# A Nanobody on a Helical Face: Reading an Interface One Mutation at a Time

The surface covered here is mostly helical, with a short loop at one edge. It offers a small greasy patch, an exposed aromatic ring, a few positive charges and a long run of acidic side chains. It belongs to UPF0349 protein KH172YL63_36010, a protein from Bacillales, and the binder is a nanobody, which reaches it with three loops: CDR1, CDR2 and CDR3.

Nothing described here has been made or tested in a laboratory; structures and binding effects alike are computed predictions.

Target sequence: MKPIIEFCISNLASGAQKALEILERDPNLDVIEYGCLGYCGKCAQSFYALVNGEVVTGDTPEELVDHIYQFLEENPMF

Starting nanobody sequence: QVQLQESGGGLVQPGGSLRLSCAASGTDYELDIMGWYRQAPGKERELVASIGITGKLKYAESVEGRFTISRDNVKNTLYLQMNSLKPEDTAMYYCRDIIGDSWGQGTQVTVSS

Backbone model:
């Protein structure tokens, strides 16, 4: 089962697109865009994505990617 | 397609040091997360150390303070400096391109008196 990474379109437009492009290189992830994920306040403060439904943030797109992989290592599926 | 080649393994006495190298080609190395893994006979492969896109480092608890991961983005080479080696560090060590999920063939490290 592939981990699911979800991005808000507004967050992508504000700069998270680079993180999405990096993550799409990983064949073991399902990367999905949504219109609104219900975290509009976070879009104003940092880049974020949902990783299997959990919020992960970063101050830059690169930091967000690093934090996503750290989260996946700390939270293996099952 | 990423190609990874490890080197620097060998036989060493307890307390000794080794430096592993991993040459990478065919990837955007600067925009990747790289790591060293190891697998002892009969055990699962485990993360030893990783280095993130931002340069953030992570180490397994069993090696922290003794091992140092680094990379050279000009040479596209990942390093693992292993100091104060113990018999329990004996394993096959693998370099991994974590984002692309590519593995090297491994280099054997054996620590015995």
């Amino acid at each position: 089962m592939k981990p699911i990474i979800e991005f808000c379109i507004s967050n992508l437009a504000s700069g998270a697109q680079k993180a999405l492009e990096i993550l799409e290189r990983d064949p073991n992830l399902d990367v999905i865009e949504y219109g609104c994920l219900g975290y509009c306040g976070k879009c104003a403060q940092s880049f974020y994505a949902l990783v299997n439904g959990e919020v992960v943030t970063g101050d830059t797109p690169e930091e967000l990617v690093d934090h996503i992989y750290q989260f996946l290592e700390e939270n293996p599926m099952f | 397609q990423v190609q990874l080649q490890e080197s620097g393994g060998g036989l060493v006495q307890p307390g000794g040091s080794l430096r592993l190298s991993c040459a990478a080609s065919g990837t955007d190395y600067e925009l990747d997360i790289m790591g060293w893994y190891r697998q002892a006979p009969g055990k699962e492969r485990e993360l030893v150390a990783s280095i993130g896109i931002t340069g953030k480092l992570k180490y397994a608890e069993s090696v922290e303070g003794r091992f140092t991961i680094s990379r050279d983005n000009v040479k596209n080479t990942l390093y693992l400096q292993m100091n104060s080696l113990k018999p329990e560090d004996t394993a096959m060590y693998y370099c991994r391109d974590i984002i692309g999920d590519s593995w090297g063939q491994g280099t054997q490290v054996t620590v015995s008196s």

Both chains are numbered sequentially from their first residue, so the nanobody numbers do not follow an antibody scheme.

In the starting model, CDR2 lies along the target's acidic stretch. Binder I53 packs against target I22, E62 and V65, T54 sits by E62, E63 and D66, and K58 pairs with E73. From CDR1, L31 covers K18 and I33 rests on Y69. From CDR3, I98 and I99 also meet Y69, while D101 hydrogen-bonds to N28. Each round below mutates the parent sequence, meaning the best design so far.

## CDR2 beside the acidic residues

What happens if T54, in the middle of CDR2, loses its side chain through T54G? The mutation is predicted to weaken binding by a large margin, and the parent sequence stays as it was. T54 packs on target E62, E63 and D66, and it hydrogen-bonds to D66 through both its backbone and its side chain. With glycine, the model finds no placement reliable enough to read contacts from. A likely reason is that glycine has no hydroxyl to offer D66 and no bulk to fill the space.

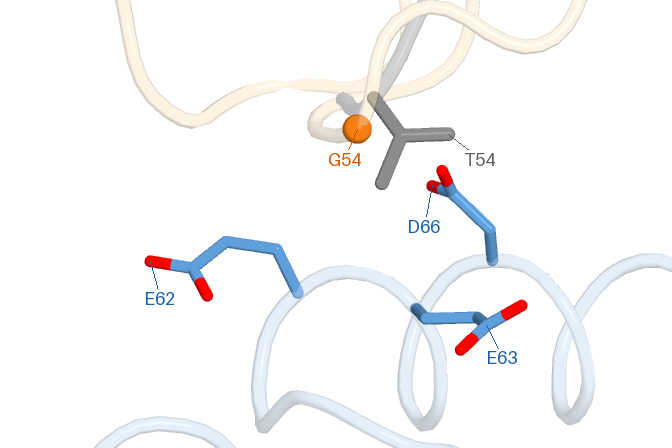
Close-up of T54G with target residues E62, E63 and D66; the old side chain is gray, the new one orange and the target's residues blue. These views use one predicted model apiece and draw its polar contacts as dashes; the text goes by what most predictions agree on, which may be fewer bonds.

Can CDR2 use a large aromatic at position 52 and a different positive charge at 58, as in G52F/K58R? The calculation favors the pair, which becomes the new parent sequence. G52 only grazes D66, whereas F52 packs on D66, Y69 and Q70. At 58 the salt bridge moves from E73 to E74, so a positive charge still faces acid. L47 gains a contact with E73, while the backbone hydrogen bond from L31 to R25 disappears. The added aromatic surface probably helps, but this round cannot separate the two mutations.

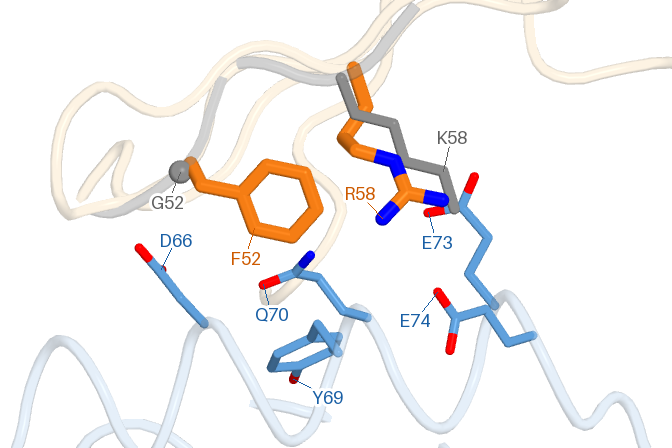
Close-up of G52F/K58R with target residues D66, Y69, Q70, E73 and E74.

Does a long, charged side chain suit position 53, with a shorter one at 56, in I53R/K56S? Predicted affinity is far lower, and the mutations are not carried forward. In the parent, I53 packs on I22, E62 and V65 and makes a backbone hydrogen bond to D66, while K56 hydrogen-bonds to Q70. The mutant gives no dependable pose, so its own contacts are unknown. Arginine's charge may be a poor match for greasy I22 and V65, though K56S could share the blame.

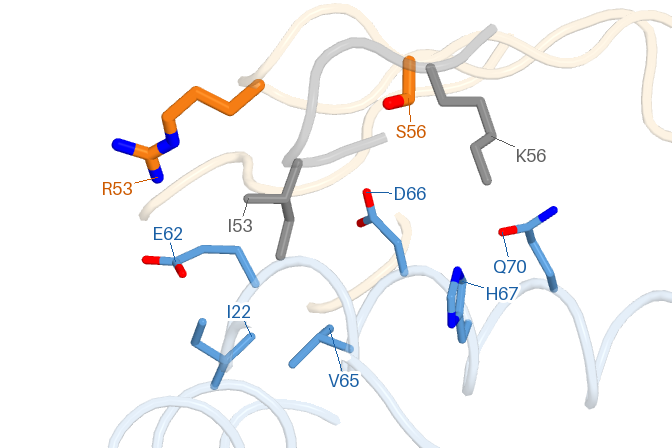
Close-up of I53R/K56S, laid onto the earlier design's pose, with target residues I22, E62, V65, D66, H67 and Q70.

## CDR2 and CDR3 around I22 and Y69

How much do subtler changes of shape matter when I53L/R96S/I99V are made together? The modelled interface deteriorates, and the parent sequence is kept. L53 holds on to E62, V65 and the backbone hydrogen bond to D66 but loses I22. V99 keeps R25 and Y69, giving up D26 and picking up I22. R96 only brushed N28, and S96 has no steady contact. Elsewhere, R58 switches from E74 to E73, D97 gains a salt bridge with R25, and L47 leaves E73. The contacts are reshuffled more than lost, so they do not show which mutation costs most.

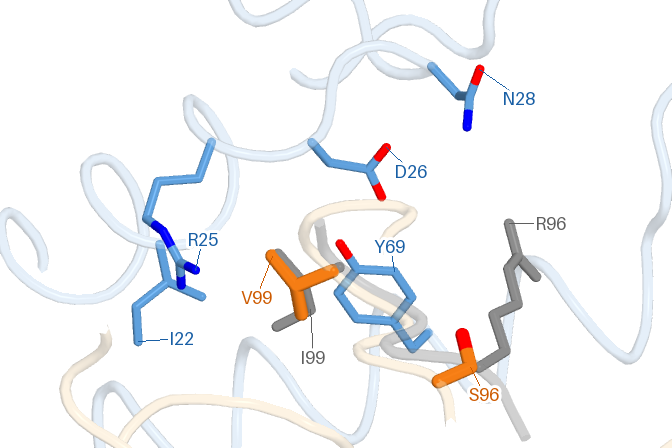
Close-up of I99V/R96S with target residues I22, R25, D26, N28 and Y69.

Could the two neighboring isoleucines at the tip of CDR3 be made polar, as I98S/I99H? This is strongly disfavored by the calculation, and the parent sequence stands. There, I98 packs on Y69, and I99 packs on R25, D26 and Y69. No trustworthy arrangement emerges for the mutant. Polar side chains probably make a weaker match for the ring of Y69, although the two positions cannot be judged separately here.

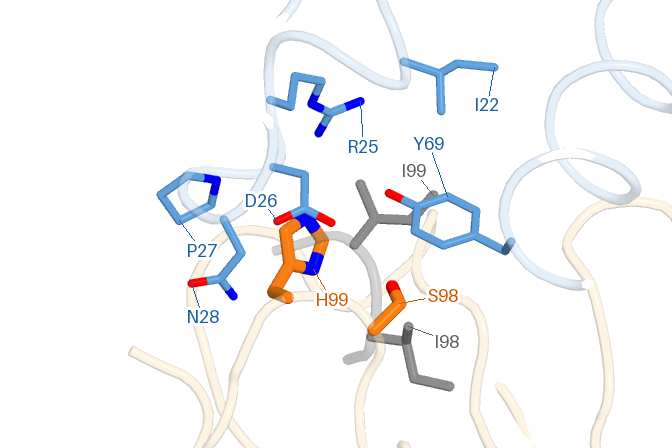
Close-up of I99H/I98S with target residues I22, R25, D26, P27, N28 and Y69.

## CDR1 at R25, then CDR2 and CDR3 again

D32 in CDR1 forms a salt bridge with target R25; is that charge needed, or will D32S do? Predicted affinity is higher with serine, and D32S joins the parent sequence. S32 only skims R25, but D97 in CDR3 now makes a salt bridge with the same arginine, which may offset the loss. L31 also packs on K18, and R58 pairs with E73. On the other side of the ledger, L47 leaves E73, and both F52 and I98 leave Y69. The contacts make the change look tolerable without fully explaining a gain.

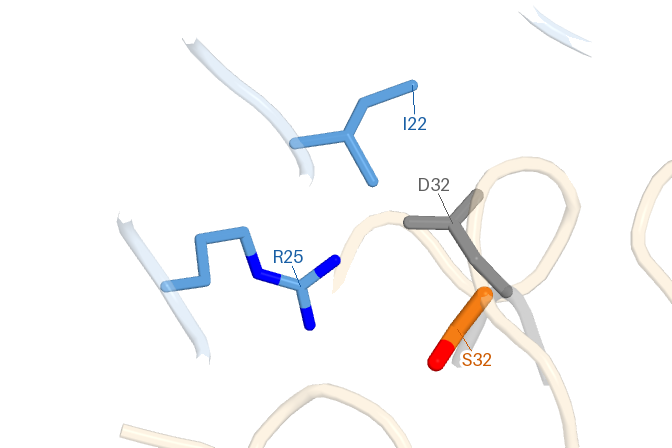
Close-up of D32S with target residues I22 and R25.

What if CDR2 gets a rigid residue and CDR3 a bulky aromatic, through T54P/I99F? The pair is predicted to weaken binding greatly, so neither mutation is kept. The parent's T54 makes its packing contacts and paired hydrogen bonds around D66, while I99 packs on I22 and Y69. The mutant's pose is too uncertain to interpret. Proline lacks threonine's hydroxyl, and phenylalanine may be too large for the space isoleucine fills; either could contribute.

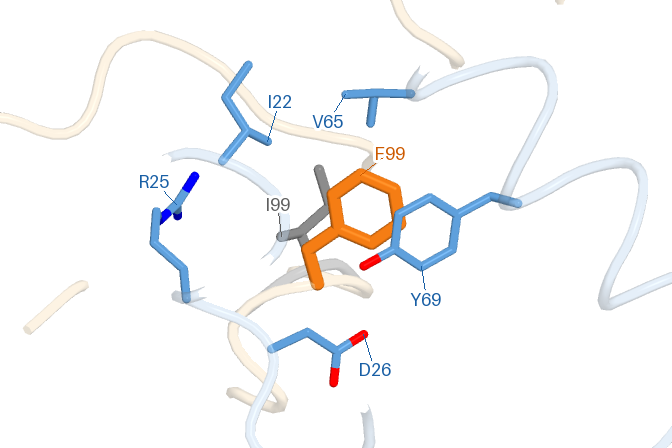
Close-up of I99F, laid onto the earlier design's pose, with target residues I22, R25, D26, V65 and Y69.

Is the aromatic at position 52 doing useful work by itself, or can F52G undo it without cost? Going back to glycine makes predicted affinity lower, and F52 stays in the parent sequence. F52 packs on D66 and Q70; G52 merely touches D66. I98 regains Y69, but the D97 salt bridge with R25 goes. Because this is a single mutation, it supports a real role for F52 in the model, most simply through the surface its large side chain covers.

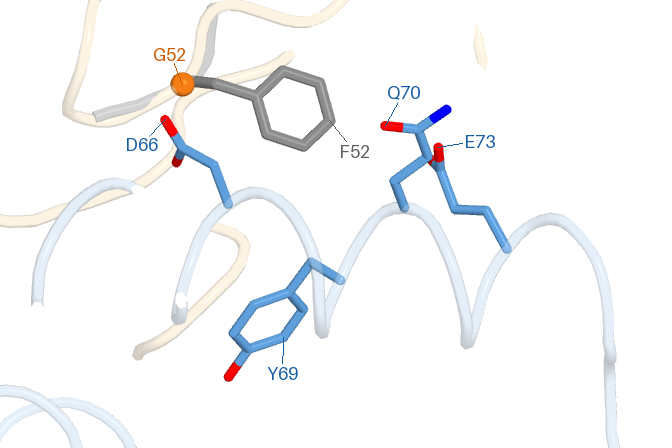
Close-up of F52G with target residues D66, Y69, Q70 and E73.

## CDR1 and CDR3 near K18 and D26

Would a polar side chain serve as well as a greasy one at the edge of CDR1, in L31N? The calculation sees next to no difference, and the parent sequence keeps L31. Leucine packs on K18. Asparagine hydrogen-bonds to K18 instead, packs on I22 and makes a backbone hydrogen bond to R25. The new contacts look richer, yet predicted binding hardly moves, perhaps because a polar contact simply replaces a greasy one beside the lysine.

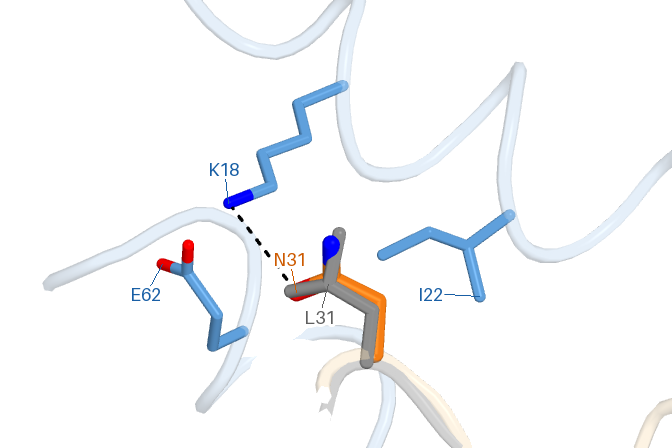
Close-up of L31N with target residues K18, I22 and E62.

How much side chain does position 98 in CDR3 need, if I98A trims it? Binding is predicted to weaken, and I98 remains. This is not obvious from direct contacts, since both isoleucine and alanine only graze D26. The losses lie elsewhere: L31 leaves K18, D97 drops its salt bridge with R25, and D101 no longer packs on P27. The smaller side chain may support the neighboring contacts less well, but that is an inference.

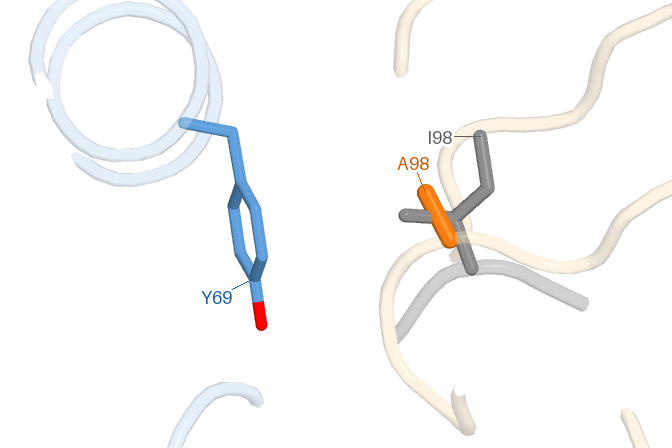
Close-up of I98A with target residue Y69.

Can R58 give up its charge while CDR3 is trimmed, in R58Y/I98V/I99S? The modelled interface deteriorates badly, and the parent sequence is unchanged. In it, R58 forms a salt bridge with E73, I98 grazes D26, and I99 packs on I22 and Y69. The mutant has no pose worth reading. Tyrosine cannot supply the positive charge that faces E73, and serine is small and polar where I99 is greasy; both may matter, and the round does not divide the cost.

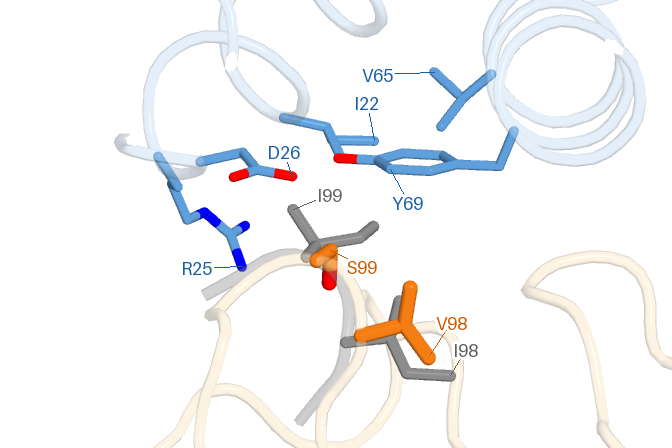
Close-up of I99S/I98V with target residues I22, R25, D26, V65 and Y69.

## CDR1 over Y69 and its neighbors

Does CDR1 accept a slightly smaller side chain at 33 and a greasier one at 27, as T27V/I33V? The calculation disfavors the pair, and neither is carried forward. Residue 27 just touches R25 before and after, and residue 33 packs on Y69 either way. F52 gains Y69, while L31 loses K18. Valine's smaller size may cost some packing at 33, but the listed contacts leave most of the result unexplained.

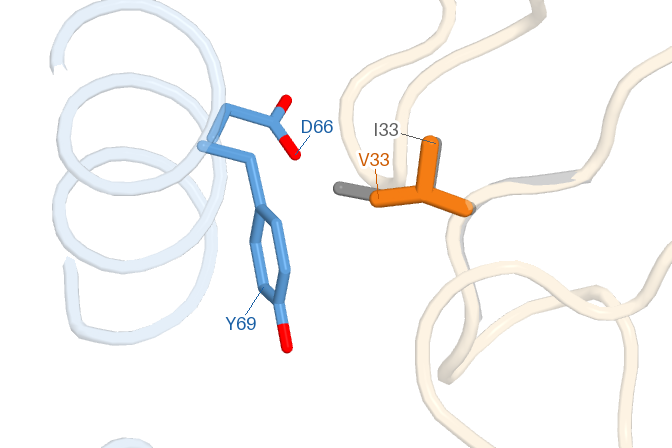
Close-up of I33V with target residues D66 and Y69.

What if both ends of CDR1 become branched and greasy while CDR3 takes a histidine, in T27L/L31I/I99H? Predicted affinity falls steeply, and the parent sequence holds. T27 had only a light touch on R25, L31 packed on K18, and I99 packed on I22 and Y69. No reliable pose replaces these. Polar histidine is a plausible weak point beside I22, but the three mutations arrive together.

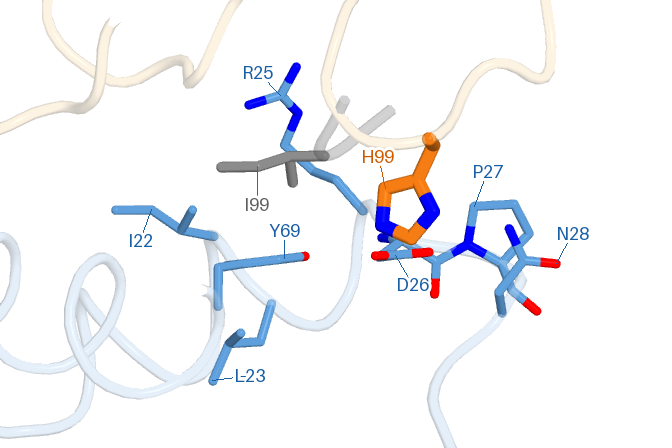
Close-up of I99H, laid onto the earlier design's pose, with target residues I22, L23, R25, D26, P27, N28 and Y69.

## The rim: positions 31, 56 and 100

Can the edges of CDR2 and CDR3 be adjusted with K56R/G100T? Predicted binding is essentially unchanged, so the parent sequence stays. K56 barely meets Q70, whereas R56 hydrogen-bonds to it; T100, like G100, only grazes R25 and P27. L31 gains I22, but F52 loses Q70, D97 loses its salt bridge with R25, and D101 comes off P27. Gains and losses may roughly cancel.

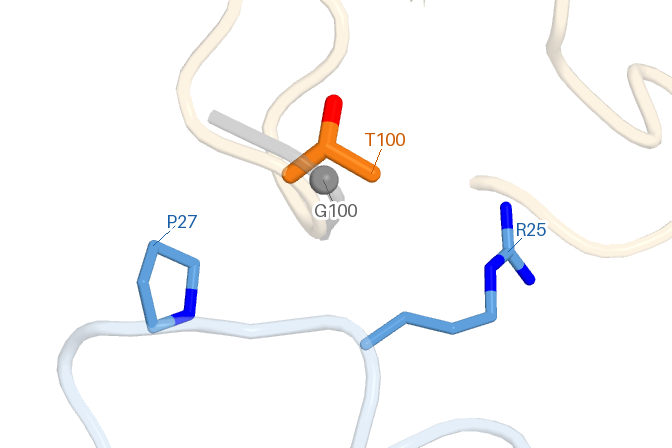
Close-up of G100T with target residues R25 and P27.

What does asparagine at 31 do in company, as L31N/K56T/G100T? The trio is predicted to strengthen binding and becomes the parent sequence. N31 again hydrogen-bonds to K18, packs on I22 and makes a backbone hydrogen bond to R25. T56 touches Q70 as lightly as K56 did, while T100 now packs on R25, and I53 adds D66. The D97 salt bridge with R25 and the D101 contact with P27 are lost. The new contacts at 31 and 100 may work together, but no single mutation can claim the gain.

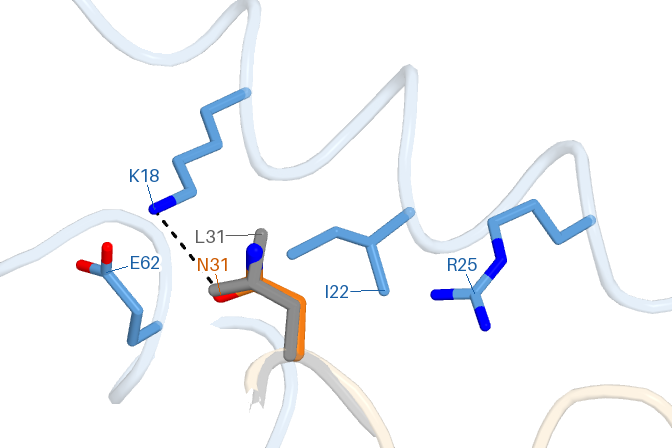
Close-up of L31N with target residues K18, I22, R25 and E62.

Will position 33, under the center of CDR1, take a proline in I33P? Predicted affinity is much lower, and I33 is retained. Isoleucine packs on Y69; proline only skims Y69 and D66. N31 loses both its side-chain hydrogen bond to K18 and its backbone hydrogen bond to R25, although I98 gains Y69 and I99 gains D26. Proline's smaller, rigid ring probably fills the spot poorly and disturbs the loop around it.

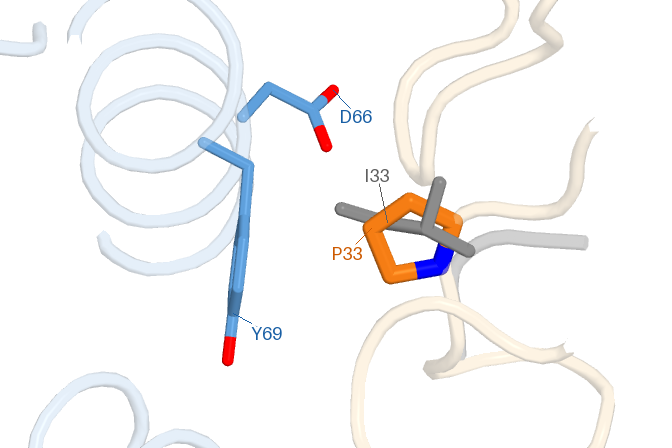
Close-up of I33P with target residues D66 and Y69.

## The design that remains

The best design overall carries L31N, D32S, G52F, K56T, K58R and G100T. It is predicted to bind far more strongly than the starting nanobody, with moderate confidence in the modelled interface.

Final nanobody sequence: QVQLQESGGGLVQPGGSLRLSCAASGTDYENSIMGWYRQAPGKERELVASIFITGTLRYAESVEGRFTISRDNVKNTLYLQMNSLKPEDTAMYYCRDIITDSWGQGTQVTVSS

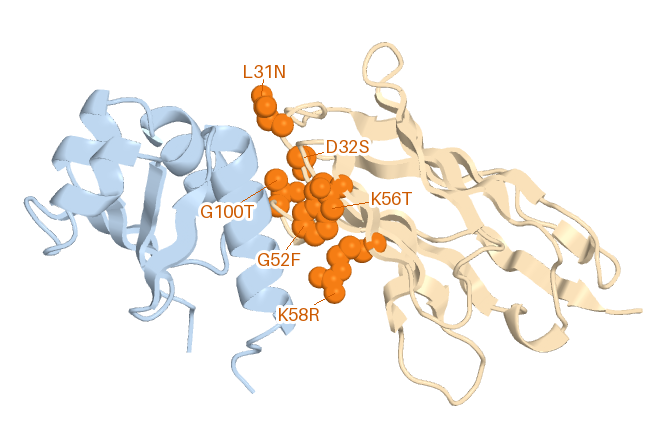
The whole final complex, with the target pale blue, the binder pale orange, and side chains that differ from the start shown as orange spheres.

## What this target wants from a binder

The predictions favor a CDR2 that combines grease, a hydroxyl and positive charge. Position 53 should stay isoleucine, facing I22 and V65; leucine and arginine both appeared in disfavored combinations. Position 54 wants threonine beside D66, since glycine alone was very costly. Position 52 benefits from a large aromatic, and position 58 from a positive charge facing E73 or E74.

Around Y69, I33 and I99 are best left as they are. Proline at 33 was harmful by itself. Every replacement tried at 99, whether valine, histidine, phenylalanine or serine, came out worse, though always alongside other mutations. I98 also deserves to stay, even though its direct contacts are slight.

The rim is more forgiving. Position 31 accepts leucine or asparagine near K18, and position 100 accepts glycine or threonine near R25. Position 56 makes only light demands, and serine is preferred to aspartate at 32 despite the salt bridge it gives up.

What to avoid, on these predictions, is polarity or charge in the greasy spots, proline at 33, and loss of the hydroxyl at 54 or, less certainly, of the positive charge at 58.